Target, a bacterial ferredoxin: MPRIPYIETSECMACGTCEVLVPEVFRLDPDKGYAEVINPHGAPEDKIQEAIDSCPAECIHWVEE

Starting binder, a nanobody (VHH): EVQLLESGGGEVQPGGSLRLSCAASGFTFSQYIMSWYRQAPGKQREWVSTIASYGVVVYAESVKGRFTISRDNAKNTLYLQMSSLRAEDTAVYYCATKPSARFSEDSEPRKRYWGQGTLVTVKP

A model of the two together, with the target as the first chain:
């Protein structure tokens, strides 16, 4: 089964990096102050992985669907 | 072996400017995500800016409009141009890097590598 990204929202620092890199998958919610996954299959895994690798809080992880 | 060496730190007046450099070796520079972090005395390390392997840049809110990250792939060097410096910018600045999955096969945990740091002091 394909993996999907999961955000540990209690660790998210609202940097916006994931939304900037992969806006089709991640959205920074200005009202909540953390990012969310809006479309877990919205981009190739390599692109999602770069968002994961770029996260300064290291709060995004792969989980099995 | 991944090696990162920061330079360009020093003392500066409020409102002044500095340019930090990070010389990189031991990896294919253009294929790595590069970042700057900083740590003020007695504080936790704080993220400053990231430049992704394909050139997208992101900044912490506290430095937007004042700091510019860039890279020179021909020289294997990451830069941070700092302007309008304030006392709150006083910290040791660290260069950091991670491999980009776009260019790596079968990479195990993608760990972040750190430089030794360069001190920036903004005088009162």
């Amino acid at each position: 089964m394909p993996r999907i990204p999961y955000i540990e929202t209690s660790e998210c620092m609202a940097c916006g990096t994931c939304e900037v890199l992969v806006p089709e998958v991640f959205r920074l919610d200005p009202d909540k102050g953390y990012a969310e996954v809006i479309n877990p299959h919205g981009a190739p895994e390599d692109k999602i992985q770069e968002a994961i690798d770029s996260c300064p809080a290291e709060c995004i992880h792969w989980v099995e669907e | 072996e991944v090696q990162l060496l920061e330079s360009g730190g020093g003392e500066v007046q409020p409102g002044g400017s500095l340019r930090l450099s990070c010389a990189a070796s031991g990896f294919t520079f253009s294929q790595y995500i590069m970042s700057w972090y900083r740590q003020a005395p007695g504080k936790q390390r704080e993220w400053v800016s990231t430049i992704a392997s394909y050139g997208v840049v992101v900044y912490a809110e506290s430095v937007k409009g004042r700091f510019t990250i860039s890279r020179d792939n021909a020289k294997n060097t990451l830069y941070l141009q700092m302007s309008s410096l304030r006392a709150e910018d006083t910290a040791v600045y660290y260069c950091a890097t991670k491999p980009s999955a776009r260019f790596s096969e079968d990479s195990e945990p993608r760990k972040r590598y750190w430089g030794q740091g360069t001190l920036v002091t903004v005088k009162p």

The site combines a largely nonpolar target patch around Thr17, Val20 and Leu21 with an acidic stretch running from helical Glu50 and Asp53 to Glu58 in the following loop. In the starting binder, CDR2 covers the patch and reaches target Glu50, CDR1 and CDR3 face the acidic stretch, and framework Trp47 rests on target Met13, Cys15 and Pro56. Residues are numbered sequentially along each chain, not by an antibody scheme. All structures and outcomes here are computed rather than measured.

## Step 1: positions 52, 102 and 112

With p.Ala52Thr/p.Arg102Tyr/p.Arg112Ile, predicted affinity falls below that of the starting binder. Originally, binder Ala52 grazes target Leu21 and Glu50, Arg102 lies against target Glu50, and Arg112 forms a salt bridge with target Glu58. The variant cannot be placed reliably. Removing two positive charges opposite an acidic surface is a plausible cost, but no single mutation can be blamed.

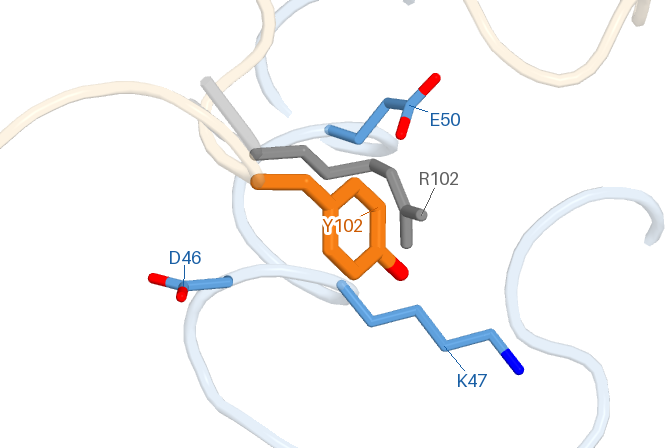
The p.Arg102Tyr mutation, with the old side chain in gray, the new one in orange, and target Asp46, Lys47 and Glu50 in blue. Only one of the repeated predictions is pictured each time, with dashes for its possible hydrogen bonds; the discussion ignores those that don't recur across predictions.

## Step 2: position 58

The modelled interface deteriorates with p.Val58Gln. This CDR2 valine sits against target Thr17 and Val20, a natural match for a small nonpolar side chain. The longer, polar glutamine may disturb that fit, although there is no dependable pose to confirm it.

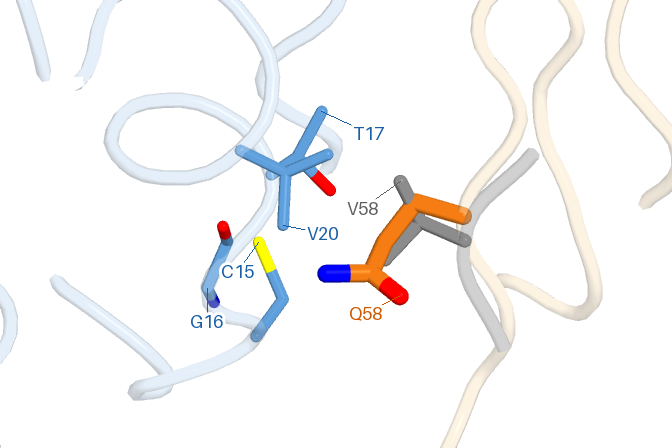
The p.Val58Gln mutation beside target Cys15, Gly16, Thr17 and Val20.

## Step 3: position 52

Introducing p.Ala52Leu makes predicted affinity fall. The CDR2 alanine only brushes target Leu21 and Glu50, which might suggest space to fill. Yet the leucine variant has no trustworthy binding pose, so the gap may be too tight for it. The starting binder remains the working design.

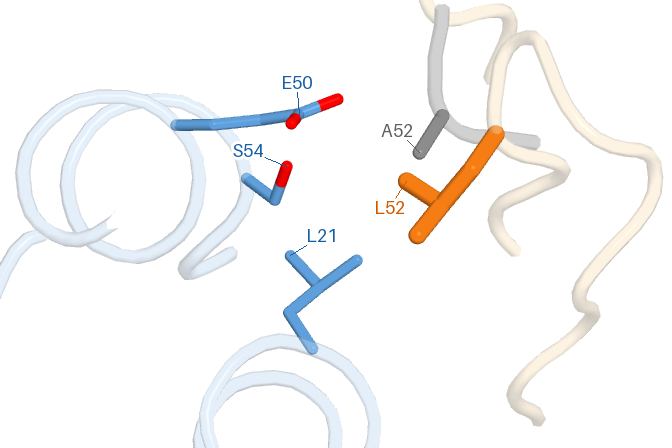
The p.Ala52Leu mutation with target Leu21, Glu50 and Ser54.

## Step 4: position 101

With p.Ala101Val, predicted affinity rises sharply, and the variant becomes the working design. The CDR3 alanine touches target Gln49, whereas valine has no consistent partner.

Elsewhere, binder Tyr37 gains contact with target Pro56, binder Trp47 trades target Met13 for Thr17, and binder Tyr54 shifts its packing from target Leu21 to Lys47. Binder Ser100 loses its hydrogen bond to target Glu50. The benefit therefore seems indirect, perhaps arising from a change in how the nanobody sits.

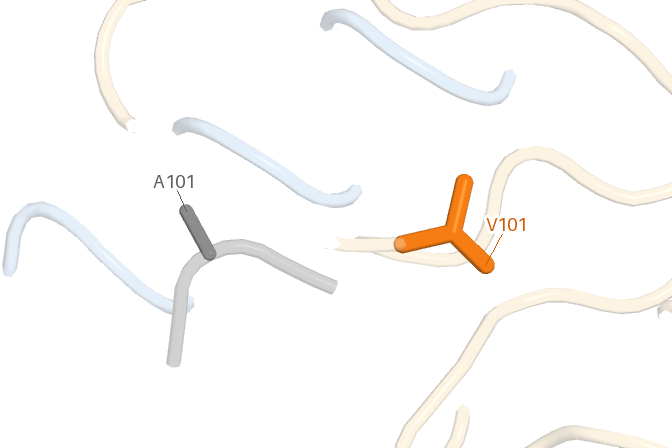
The p.Ala101Val mutation, with the old binder laid onto the new pose and no target residue close enough to draw.

## Step 5: position 58

On the Val101 background, p.Val58Gln makes the modelled interface deteriorate severely. Glutamine keeps valine's contacts with target Thr17 and Val20 but gains no hydrogen bond, while binder Trp47 loses contact with target Thr17. An amide held against this patch without a polar partner may pay for shedding water and get little back. Val58 stays.

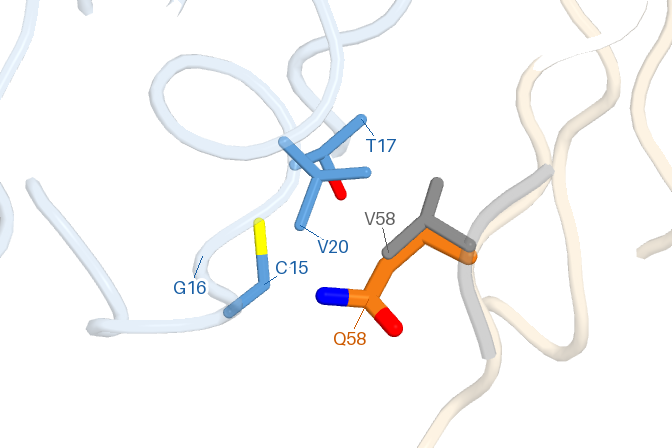
The p.Val58Gln mutation near target Cys15, Gly16, Thr17 and Val20.

## Step 6: position 50

The modelled interface improves with p.Thr50Val, which is carried forward. Threonine at this CDR2 position scarcely reaches target Ser54, while valine settles against it. The two side chains have nearly the same shape, with a methyl replacing a hydroxyl, so the gain probably reflects a better nonpolar fit in a sheltered spot.

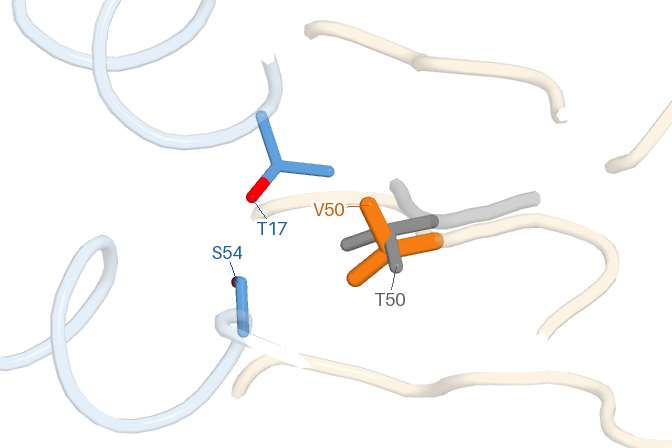
The p.Thr50Val mutation with target Thr17 and Ser54.

## Step 7: positions 50, 52 and 109

Predicted affinity falls steeply with p.Val50Thr/p.Ala52Leu/p.Pro109Tyr. In the working design, Val50 meets target Ser54, Ala52 now rests on target Leu21, and CDR3 Pro109 has no regular partner. No reliable pose emerges for the variant. It undoes the last gain and repeats an unfavorable leucine, which may be explanation enough; the tyrosine's effect is unknown.

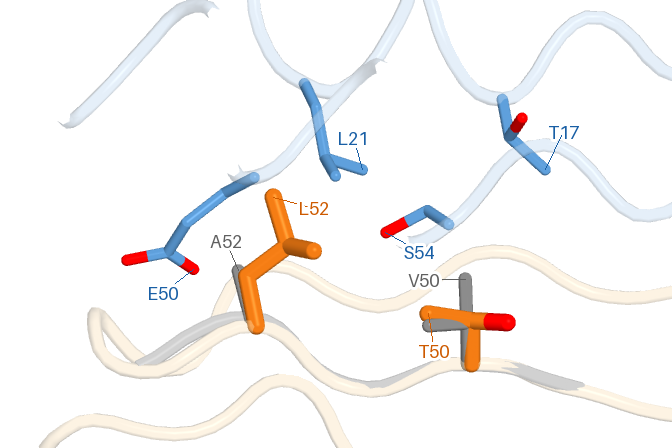
The p.Val50Thr/p.Ala52Leu mutations, with the variant laid onto the earlier design's pose beside target Thr17, Leu21, Glu50 and Ser54.

## Step 8: positions 58, 98 and 110

Under p.Val58Thr/p.Lys98His/p.Arg110His, the modelled interface deteriorates greatly. In the working design, CDR3 Lys98 and Arg110 form salt bridges with target Glu58 and Asp53, respectively. Histidine is shorter and mostly uncharged at neutral pH, so it is unlikely to replace either. Threonine also brings a hydroxyl to where binder Val58 meets target Thr17 and Val20. The variant's placement is uncertain, and these possible costs cannot be separated.

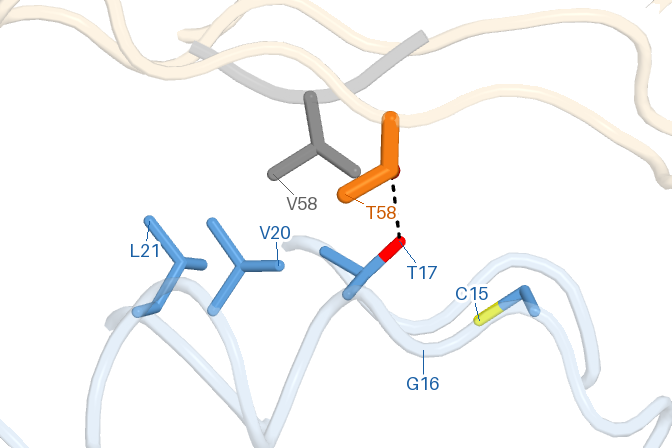
The p.Val58Thr mutation with target Cys15, Thr17, Val20 and Leu21.

## Step 9: positions 58, 99 and 101

With p.Val58Gln/p.Pro99Leu/p.Val101Ala, predicted affinity rises, and all three mutations enter the working design. Binder Gln58 gives up target Val20, stays against Thr17 and now hydrogen-bonds to the backbone of target Cys15. Neither CDR3 position touches the target consistently, before or after. Binder Tyr37 loses target Pro56, and binder Trp47 loses target Thr17.

The amide now has the partner it lacks in step 5. Binder Val50, absent from both earlier glutamine variants, or the altered CDR3 may allow this geometry, but this step alone cannot assign credit.

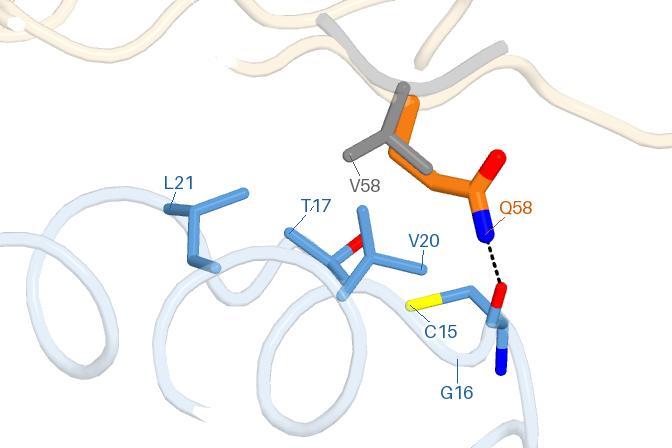
The p.Val58Gln mutation among target Cys15, Thr17, Val20 and Leu21.

## Step 10: position 33

The mutation p.Ile33Arg brings a large fall in predicted affinity. This CDR1 isoleucine lies against target Glu50 and Asp53, so a positive charge might look attractive, but the variant yields no credible pose. The position probably needs compact nonpolar packing against the helix and cannot accommodate a long, charged side chain.

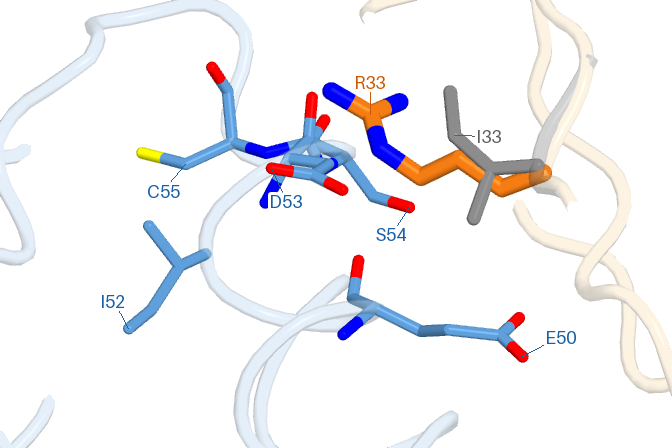
The p.Ile33Arg variant laid onto the earlier design's pose, near target Glu50, Asp53 and Ser54.

## Step 11: position 54

With p.Tyr54Arg, the modelled interface deteriorates sharply. The CDR2 tyrosine hydrogen-bonds to the backbone of target Leu21 and leans on target Lys47 and Glu50. Arginine merely skims that glutamate, and a new contact between binder Ala52 and target Glu50 does not compensate. Losing both ring and hydroxyl is the likely cause, perhaps compounded by repulsion from target Lys47.

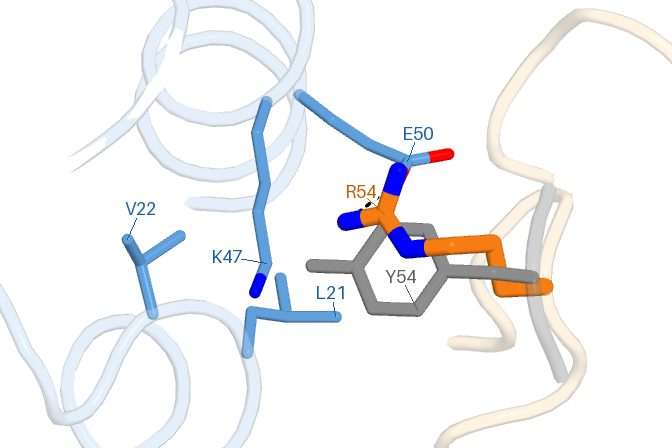
The p.Tyr54Arg mutation with target Leu21, Val22, Lys47 and Glu50.

## Step 12: positions 31, 54 and 56

Predicted affinity falls with p.Gln31Glu/p.Tyr54Asp/p.Val56Ile. Binder Asp54 gains a salt bridge to target Lys47, but forfeits the tyrosine's hydrogen bond and puts a negative charge close to target Glu50. CDR1 position 31 still hardly reaches that glutamate, and CDR2 Ile56 keeps valine's contacts with target Val20 and Leu21. The contacts point toward the aspartate as the cost, though it is not tested alone.

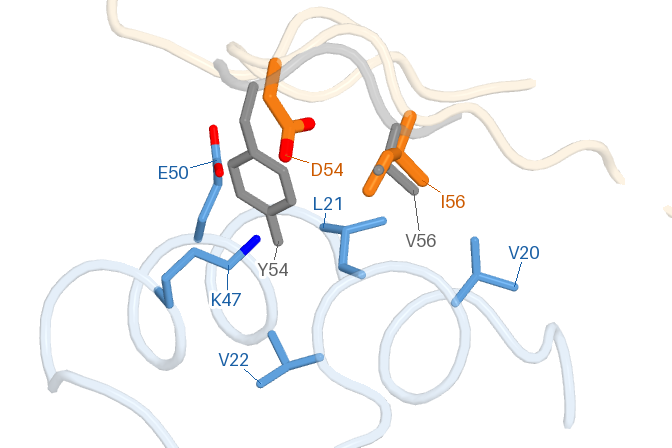
The p.Tyr54Asp/p.Val56Ile mutations beside target Val20, Leu21, Lys47 and Glu50.

## Step 13: position 53

After p.Ser53Gln, predicted affinity falls a long way. The CDR2 serine hydrogen-bonds to target Glu50 through both backbone and side chain; glutamine keeps the backbone bond but otherwise just rests against it. Binder Ala52 shifts from target Leu21 to Glu50, and binder Tyr54 loses its hold on target Leu21 and Lys47. The longer side chain appears to displace its neighbors in the loop.

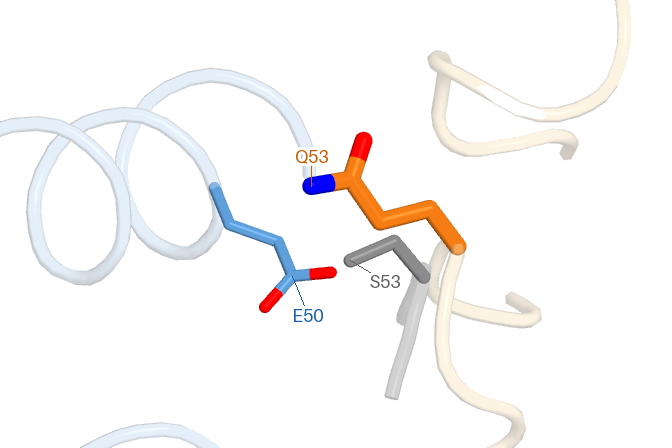
The p.Ser53Gln mutation next to target Glu50.

## Step 14: position 58

The reversion p.Gln58Val makes the modelled interface deteriorate. Valine keeps target Thr17 and recovers Val20, but its side chain cannot bond to the backbone of target Cys15. This isolates a benefit of glutamine in the current background. Together with steps 2 and 5, it suggests that glutamine pays off only when its surroundings let that bond form.

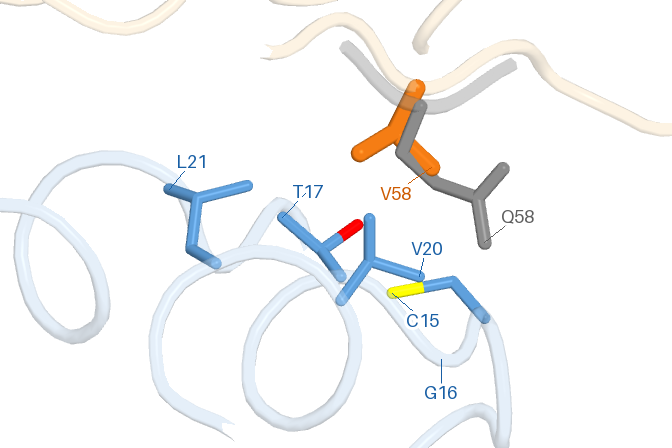
The p.Gln58Val mutation with target Cys15, Thr17, Val20 and Leu21.

## Step 15: positions 50, 58 and 105

Combining p.Val50Thr/p.Gln58Val/p.Glu105Asp makes predicted affinity fall heavily. Binder Thr50 has only glancing contact with target Ser54. Binder Val58 meets target Thr17, Val20 and Leu21, but the bond to target Cys15 is gone. CDR3 position 105 has no lasting contact in either form. The larger loss than in step 14 fits an added cost at position 50, although the aspartate could contribute.

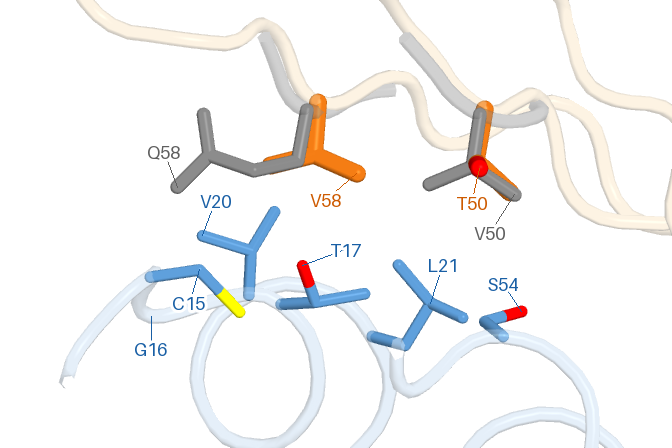
The p.Val50Thr/p.Gln58Val mutations with target Cys15, Thr17, Val20, Leu21 and Ser54.

## Step 16: position 56

The modelled interface deteriorates with p.Val56Leu. Valine at this CDR2 position spans target Val20 and Leu21, whereas leucine reaches only the latter. Isoleucine keeps both contacts in step 12, so branching close to the backbone may suit this patch better than added reach.

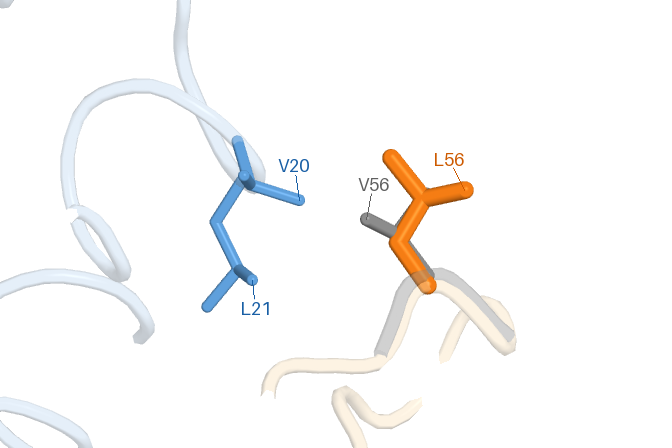
The p.Val56Leu mutation beside target Val20 and Leu21.

## Step 17: position 33

With p.Ile33Tyr, predicted affinity falls. Tyrosine retains isoleucine's contacts with target Glu50 and Asp53, adds backbone-mediated hydrogen bonds with both, and reaches target Ser54. Meanwhile, binder Val50 loses its contact with that serine. The ring may crowd out a useful neighbor, a cost that its own extra contacts apparently do not repay.

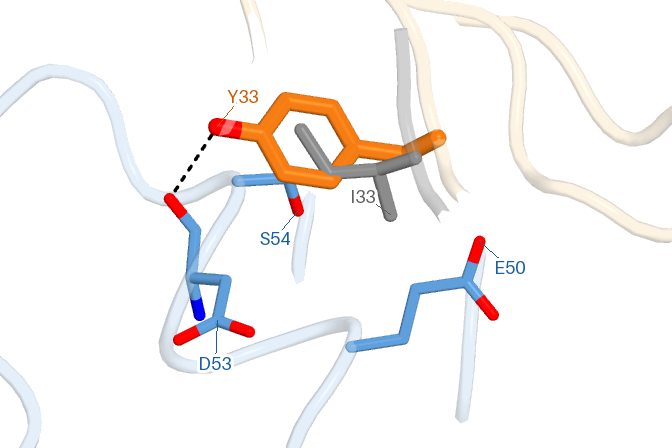
The p.Ile33Tyr mutation with target Glu50, Asp53 and Ser54.

## Step 18: positions 33, 52 and 54

The set p.Ile33Tyr/p.Ala52Ser/p.Tyr54Phe makes the modelled interface deteriorate severely. Binder Tyr33 behaves as before, and binder Val50 again loses target Ser54. Binder Ser52 keeps alanine's contact with target Leu21. Binder Phe54 stays against target Lys47, but loses target Glu50 and the hydrogen bond to the Leu21 backbone. The missing hydroxyl plausibly explains the larger loss than in step 17, though the new serine may share responsibility.

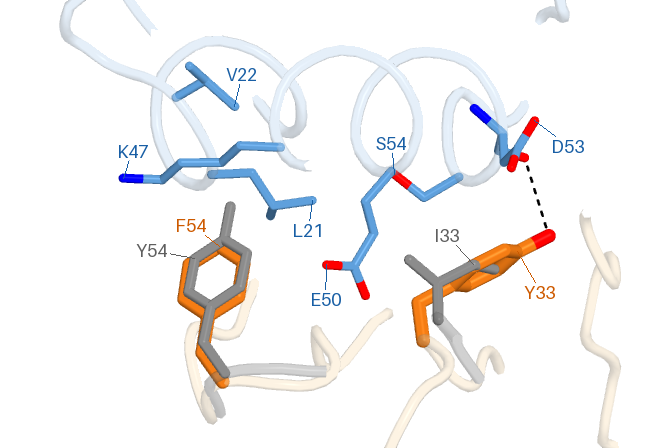
The p.Ile33Tyr/p.Tyr54Phe mutations among target Leu21, Lys47, Glu50, Asp53 and Ser54.

## The final design and the target's preferences

The best design overall comes from step 9: EVQLLESGGGEVQPGGSLRLSCAASGFTFSQYIMSWYRQAPGKQREWVSVIASYGVVQYAESVKGRFTISRDNAKNTLYLQMSSLRAEDTAVYYCATKLSARFSEDSEPRKRYWGQGTLVTVKP

It differs from the start by p.Thr50Val/p.Val58Gln/p.Pro99Leu, with far higher predicted affinity and a confidently modelled interface. Val101 helps in step 4 but is not retained, and Leu99 is never tested alone.

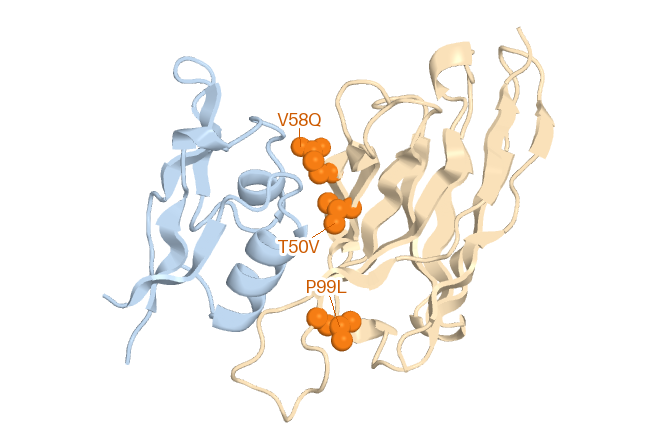
The final complex, with the target in pale blue, the binder in pale orange, and side chains that differ from the start as orange spheres.

The predictions favor a closely fitted CDR2. Its compact nonpolar residues are Val50 against target Ser54, Ala52 against target Leu21, and Val56 across target Val20 and Leu21. Its polar groups need specific partners: a short Ser53 for target Glu50, and the ring and hydroxyl of Tyr54 for target Lys47, Glu50 and the Leu21 backbone. At binder position 58, glutamine is favored where it reaches the backbone of target Cys15, and valine otherwise.

Around that core, the favored models keep binder Ile33 against the acidic helix and binder Trp47 on target Cys15 and Pro56. They also keep long, positive CDR3 side chains, with Lys98 and Arg112 pairing with target Glu58 and Arg110 with target Asp53, though these are only mutated in combinations.

The predictions disfavor extra bulk at binder positions 33, 52 and 53, leucine at 56, a hydroxyl at 50, and every variant that replaces Tyr54 or removes the CDR3 positive charges. They favor a new hydrogen bond or salt bridge only when the neighboring CDR2 contacts survive it.